Mutating a nanobody against an Enterococcus phosphoesterase

The site on this Enterococcus phosphoesterase posed a mixed chemical problem: acidic side chains, amides and exposed backbone lay among a few hydrophobic residues, and covering such polar groups generally means replacing their hydrogen bonds to water. All structures and binding outcomes here were computed, and none was measured.

Target sequence: MKALIVSDSHGATEELQLLRQRYEGIVDVMLHCGDSELPEDHPALQGFQVVNGNRDLYGSTFQEEYLNEIKGTTIYMVHGHWHGIKYSFKKVANRAKELNATIVCFGHSHVREASMVDQVLCINPGSFRFPKRYLEKSYVILTCDEHTNIVRFYDEKHKEINKFEISK

Starting nanobody: QVQLVESGGGLVQAEGSLRLSCLVSGDYNSFNSMGWYRQAPGKQREFVARINFNDKIKYADSVRGRFTISKDNSKKTLYLQMGSLQPEDTAVYYCRLNYLRRYWGQGTQVTVSS

The two are predicted to dock like this:
Amino acid sequence: MKALIVSDSHGATEELQLLRQRYEGIVDVMLHCGDSELPEDHPALQGFQVVNGNRDLYGSTFQEEYLNEIKGTTIYMVHGHWHGIKYSFKKVANRAKELNATIVCFGHSHVREASMVDQVLCINPGSFRFPKRYLEKSYVILTCDEHTNIVRFYDEKHKEINKFEISK
Amino acid sequence: QVQLVESGGGLVQAEGSLRLSCLVSGDYNSFNSMGWYRQAPGKQREFVARINFNDKIKYADSVRGRFTISKDNSKKTLYLQMGSLQPEDTAVYYCRLNYLRRYWGQGTQVTVSS
Repeated sequence: MKALIVSDSHGATEELQLLRQRYEGIVDVMLHCGDSELPEDHPALQGFQVVNGNRDLYGSTFQEEYLNEIKGTTIYMVHGHWHGIKYSFKKVANRAKELNATIVCFGHSHVREASMVDQVLCINPGSFRFPKRYLEKSYVILTCDEHTNIVRFYDEKHKEINKFEISK
Repeated sequence: QVQLVESGGGLVQAEGSLRLSCLVSGDYNSFNSMGWYRQAPGKQREFVARINFNDKIKYADSVRGRFTISKDNSKKTLYLQMGSLQPEDTAVYYCRLNYLRRYWGQGTQVTVSS
């Protein structure tokens, strides 16, 4: 399973559309963890699964949570603004476990991070427009195979800036 | 690939009822959300109703109390029961499935005469 994960783009419309064009047809799923600040039918969001963020005025039409099983991997997505993710990933990891997901992705903090919490792979792709703690705008390509989950962070120029790899 | 085919549209008088169906074919799973959208001539496509993966349902305010969304997983079919129809409900109605991407049907016309 291969997924594009992006978050907190805050109206970076052209940049988001170029990102979609780069990965559409290459990845199995494209996930946007919220705070797009775009209407649901905006062309830049075509092909993405999108959840509602705390800055989304159009969020009345976005789903609050996303869950799917893709090529044997169950992934959960939420923005994280109700889950205290700035303090701990335990709430989102616990919600993922309740839903039988082994992976959760979220945003809100604008701080890129990948870590294991209570046997759930927790992924924040950072902000595609307004990164915090780090200088780089970022997104993630997640690769899951039979033995390994690999989280690769890329900057807005599509250069790999970090990697997190964990055995299944 | 996933395909969505809407049916059940047509011409109906005001205060009448229609039931739309959306047949889903191809690979999908029960974790998906499914919904209805509509587009009137010269207007933007708008949200009507959605069933989320935990069977939570959301309606647009304009249809709450008049429309009922439901699904039958054994028949791979999503339904929209539309009651108390008014001329402003006239639109092309689209089924949508959120799976690997957002899949759309080709739409079914609903026309409500006064």

Numbering ran sequentially along each chain, not by an antibody scheme. Initially, the binder's CDR1 loop lay against target L67 to E69, CDR2 reached target E65 and L99, and CDR3 stretched from target E40 to I70. Each mutant was built on and compared with the baseline, the best design up to that point.

The first mutant combined F31→L, where phenylalanine rested on target L67, N68 and E69, with N54→E, where asparagine grazed target R95. After these mutations, predicted affinity was higher, and both were kept. Binder L31 still covered target L67 and N68, while E54 met target L99 and formed a salt bridge with R95. That pairing may have outweighed repulsion from target E65, although neither mutation was tested alone.

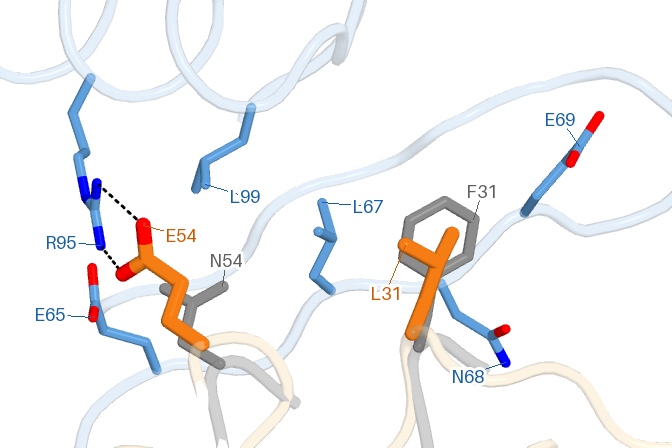
F31→L and N54→E, with old side chains gray, new ones orange, and target residues including L67 and R95 blue. Only one of the repeated predictions is pictured each time, with dashes for its possible hydrogen bonds; some don't hold up in repeat predictions, and the text doesn't count them.

N52→K replaced a CDR2 asparagine that brushed target E65. The predicted effect on affinity was strongly detrimental. No reliable pose emerged. Despite the nearby acid, a long, charged lysine may have fitted poorly here.

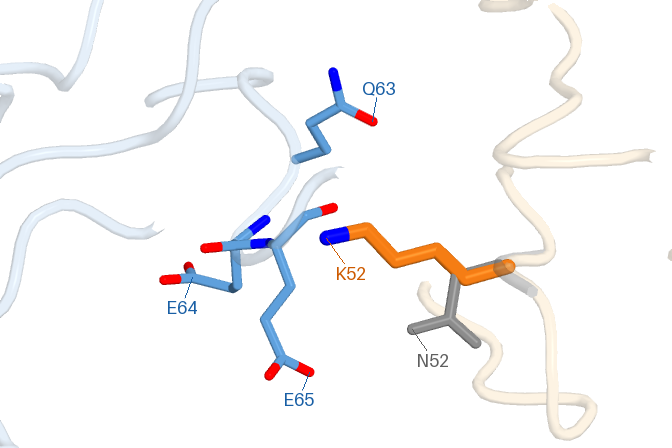
N52→K, overlaid on the earlier pose, beside target Q63, E64 and E65.

R96→N and R102→S removed two CDR3 arginines that formed salt bridges with target E40, the latter also bonding to the backbone of target E40, L45 and F48. With both mutations, the binder was expected to bind far less tightly. It could not be placed confidently, plausibly because short neutral side chains offered neither the charge nor the reach.

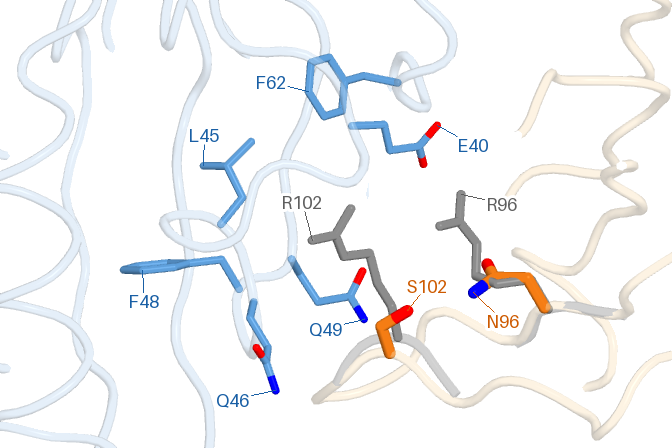
R96→N and R102→S, overlaid on the earlier pose, near target E40, L45 and F48.

S33→Q lengthened a CDR1 residue that hydrogen-bonded to target Q63. This mutant was predicted to outbind the baseline and replaced it. The glutamine only skimmed target Q63, so the contacts did not explain the gain.

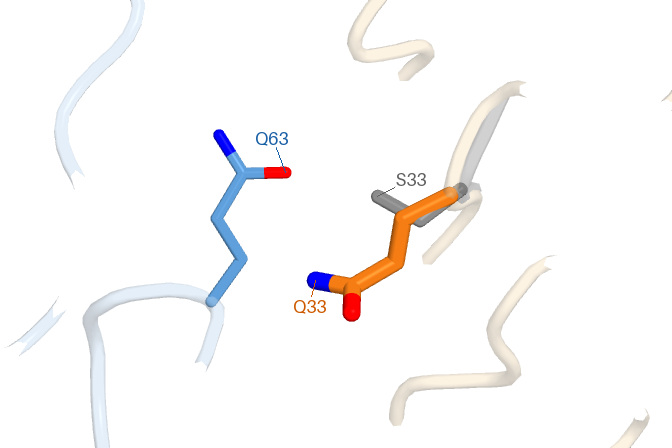
S33→Q beside target Q63.

M34→I, R101→Q and R102→P came together. Binder M34 had no steady target contact, R101 touched target G47 and bonded through its backbone to Q49, and R102 held target E40, L45 and F48. Afterward, computed affinity was much lower. Binder Q101 and P102 made only glancing contacts. Proline lacks both charge and hydrogen-bond donors, making it a likely but unproven cause.

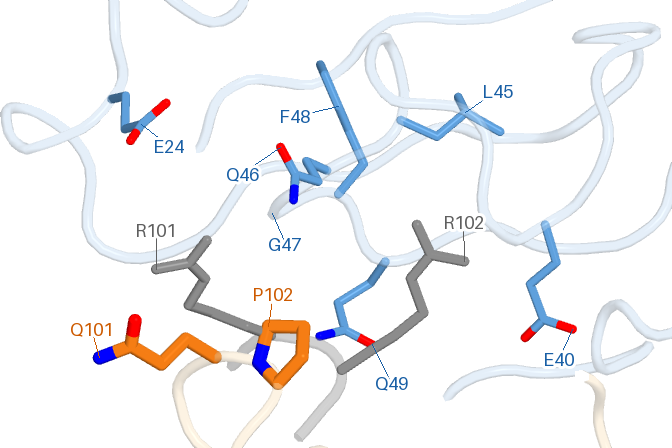
R101→Q and R102→P near target E40, G47, F48 and Q49.

K56→R altered a CDR2 lysine near the like-charged target R95, and L100→A shortened a CDR3 leucine resting on target I70. The modelled effect on affinity was severely detrimental. Binder R56 gained a salt bridge to target E65, but A100 scarcely reached the surface, suggesting that the new pairing could not offset lost packing in this mutant.

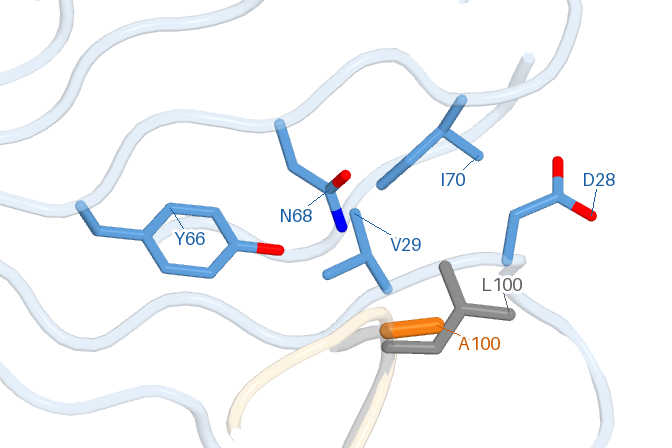
L100→A near target V29, Y66 and I70.

E54→V, L100→Y and R102→K changed the respective partners of target R95, I70 and E40. The resulting binder was expected to bind much less tightly. Its pose was uncertain, and a lost salt bridge, a bulky ring or lysine's more limited hydrogen bonding could each have contributed.

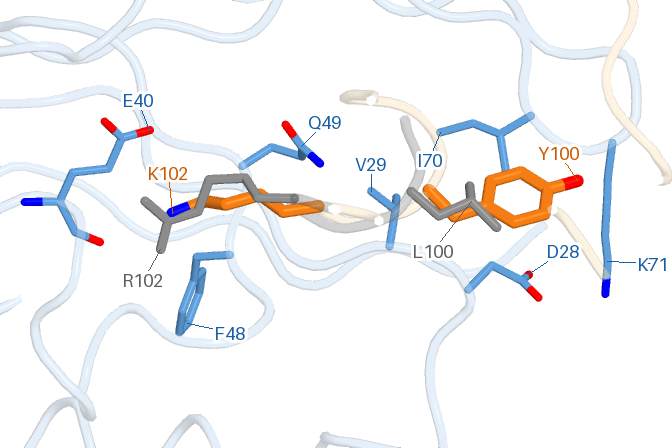
L100→Y and R102→K with target E40, F48 and I70.

R50→Y, R96→L and N98→Q replaced three polar residues. Binder R50 engaged target E64 and the backbone of S60 and F62, R96 paired with target E40, and N98 bonded to target Q63. The mutant fell far short of the baseline in predicted binding. No dependable pose was found, perhaps because two salt bridges were removed at once.

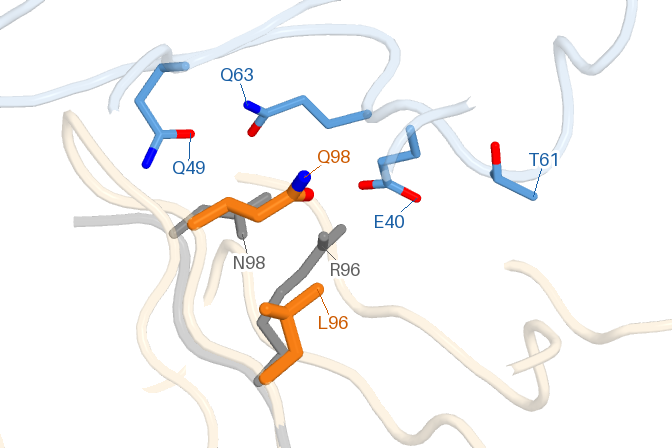
R96→L and N98→Q, overlaid on the earlier pose, near target E40, Q49 and Q63.

L100→A was then made alone, trimming the side chain that lay against target I70. After this mutation, predicted affinity was lower. Alanine touched its surroundings only lightly, and although binder N32 gained a bond to the backbone of target L67, reduced hydrophobic contact probably cost more in this background.

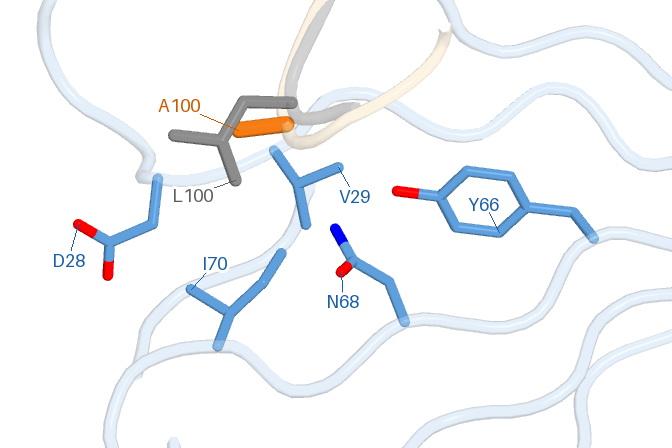
L100→A among target D28, V29, Y66, N68 and I70.

N29→H and N32→Y replaced two CDR1 hydrogen-bond partners of target N68, while K56→H changed the lysine near target R95. The expected effect on affinity was strongly detrimental. The complex could not be modelled confidently; rings may have been poor substitutes for the small amides.

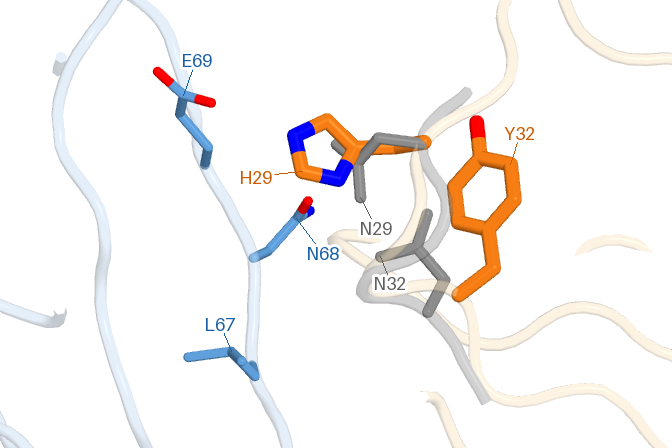
N29→H and N32→Y, overlaid on the earlier pose, beside target L67, N68 and E69.

L31→I reshaped the residue covering target L67 to E69, and E54→G removed the side chain meeting target R95 and L99. With these, the binder was predicted to bind far less tightly. It had no reliable placement, possibly reflecting the missing salt bridge, a looser CDR2 or isoleucine's branching.

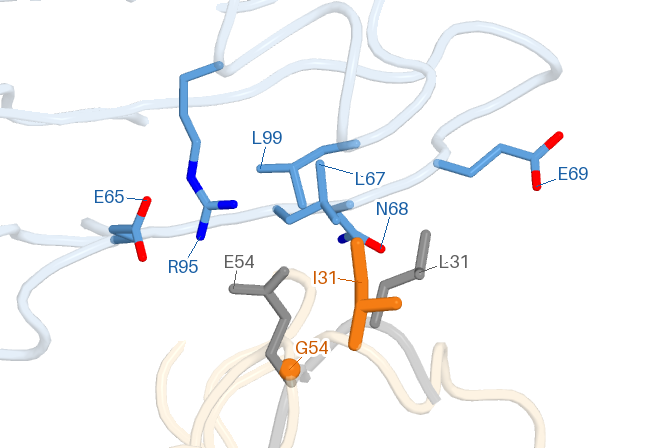
L31→I and E54→G, overlaid on the earlier pose, near target L67, R95 and L99.

N29→I, K58→Q and Y99→V followed. Binder N29 bonded to target N68, K58 grazed target S60, and Y99 lay on target N68 while its backbone bonded to Q49 and Y66. The mutant was predicted to underperform the baseline greatly. Its pose was unresolved, and weakened contact around target N68 was one possible cause.

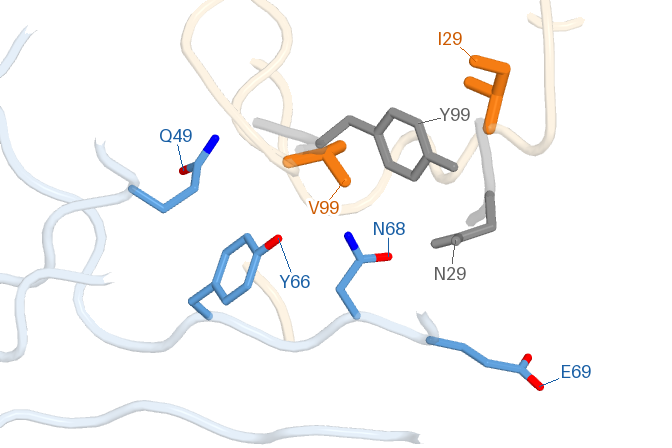
N29→I and Y99→V, overlaid on the earlier pose, near target Q49, Y66 and N68.

Q33→H and N98→L changed two neighbours of target Q63, the first touching it lightly and the second hydrogen-bonding to it. After these mutations, computed affinity was much lower. No convincing pose remained, perhaps partly because leucine's side chain cannot hydrogen-bond to an amide.

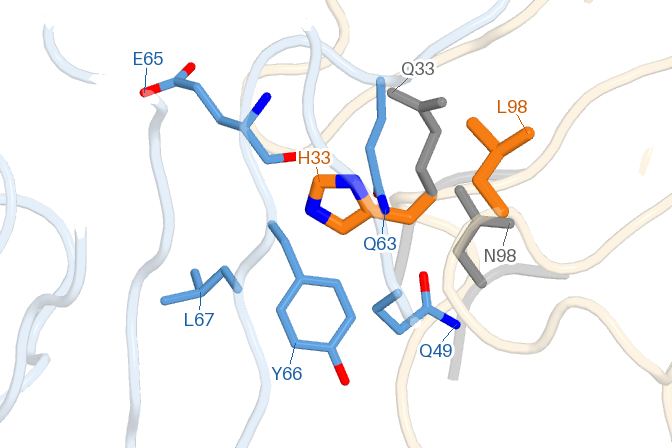
Q33→H and N98→L, overlaid on the earlier pose, near target Q49 and Q63.

F53→Y added a hydroxyl to the CDR2 ring nestled against target E65, L67 and L99. The predicted effect on affinity was detrimental. Tyrosine retained both leucine contacts and hydrogen-bonded to target E65, so the contacts offered no clear explanation, though stripping water from the hydroxyl may have been costly.

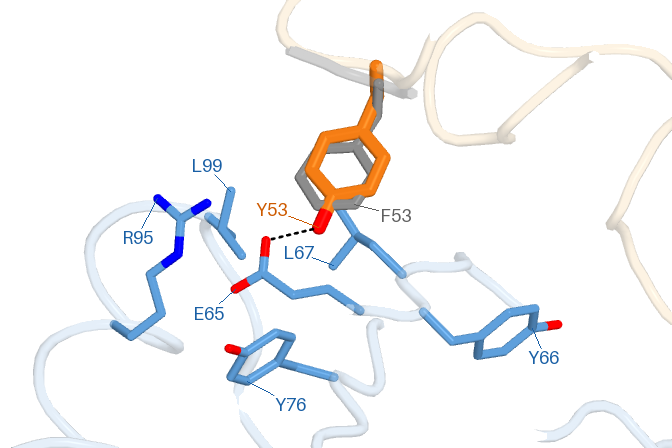
F53→Y with target E65, L67 and L99.

L100→F enlarged the residue resting on target I70. With it, the binder was expected to bind much less tightly. The ring still met target I70, but binder Y99 lost its backbone bond to target Q49, suggesting that the bulk disturbed the adjoining main chain.

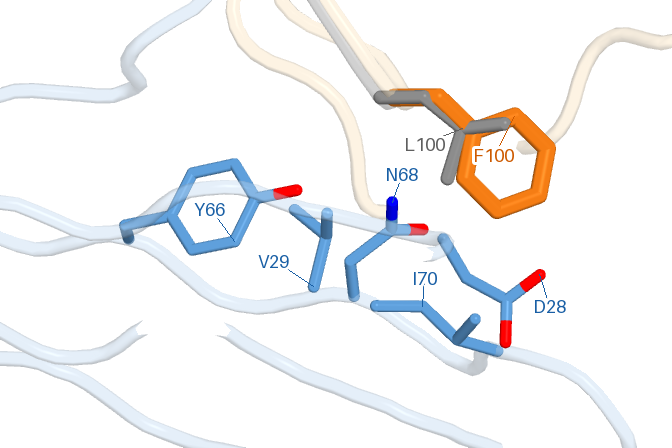
L100→F near target V29, Y66 and I70.

R50→S shortened the partner of target E64, and Y99→E replaced the ring lying on target N68. This mutant trailed the baseline by a wide margin in predicted binding. The pose shifted: binder S50 had no steady contact, E99 lay against target Q49, and L100 left target I70. Making the binder more negative may have suited this acidic surface poorly.

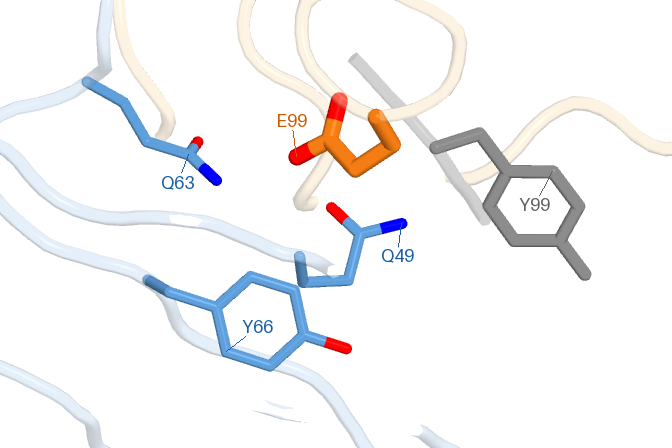
Y99→E near target Q49, Q63 and Y66, with the old binder overlaid on the new pose.

L31→W, F53→S and Y99→T altered a packing residue in each CDR, all lying along target E65 to E69. Afterward, modelled affinity was far lower. No trustworthy pose emerged, plausibly because two rings were lost while a larger one crowded CDR1.

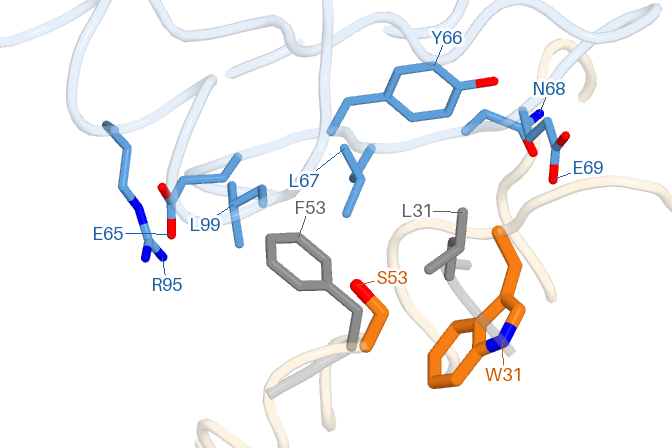
L31→W and F53→S, overlaid on the earlier pose, near target L67, N68 and L99.

Y28→V, at a CDR1 position without steady target contact, was combined with K56→R near target R95 and L100→A at target I70. The predicted effect on affinity was beneficial, and all three were kept. Binder R56 paired with target E65, A100 made only light contacts, and V28 still had no steady partner. Within CDR1, N29 settled against target E69, N32 bonded to the backbone of target L67, and Q33 bonded to target Q63, while N29 lost its bond to target N68 and L31 its packing on target L67 and N68. Because K56→R with L100→A had fared much worse, Y28→V made the difference in this combination, possibly by letting CDR1 rearrange.

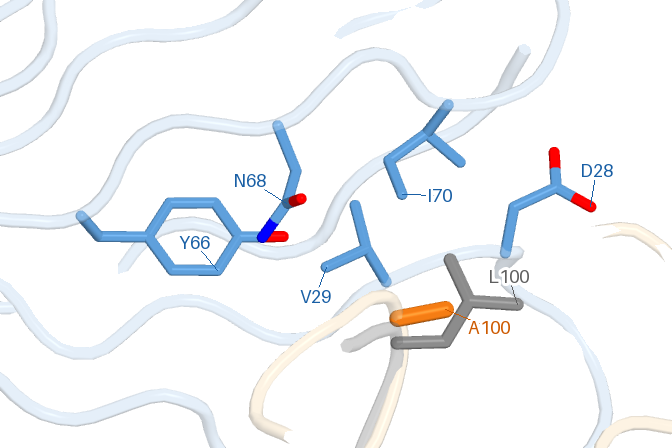
L100→A beside target D28, V29, Y66, N68 and I70.

This mutant was the best design overall, with predicted binding far better than at the start and a confidently modelled interface. It carried Y28→V, F31→L, S33→Q, N54→E, K56→R and L100→A.

Final sequence: QVQLVESGGGLVQAEGSLRLSCLVSGDVNSLNQMGWYRQAPGKQREFVARINFEDRIKYADSVRGRFTISKDNSKKTLYLQMGSLQPEDTAVYYCRLNYARRYWGQGTQVTVSS

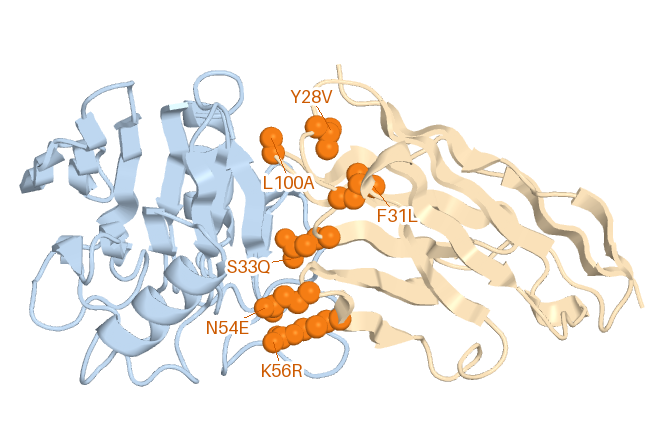
The final complex, with the target pale blue, the binder pale orange, and side chains differing from the start as orange spheres.

Overall, the predictions favored a binder that matched the target's charges locally: arginines at 96 and 102 for target E40 and its nearby backbone, glutamate at 54 for target R95, and, in the final combination, arginine at 56 for target E65. They favored phenylalanine at 53 against target L67 and L99, and tyrosine at 99 against target N68 and I70. The amide-bearing binder residues N29, N32, Q33, N52 and N98 supplied hydrogen bonds along target Q63 to E69, while the backbone at 99 and 101 bonded to target Y66 and Q49. Many of these preferences rested on combined mutations and so remained inferences.

Single mutations argued against lysine at binder position 52, tyrosine at 53 and phenylalanine at 100, and alanine at 100 was favored only alongside V28 and R56. The predictions also discouraged replacing binder R50, R96, N98, Y99 or R102, since every mutant that did so was expected to bind far more weakly.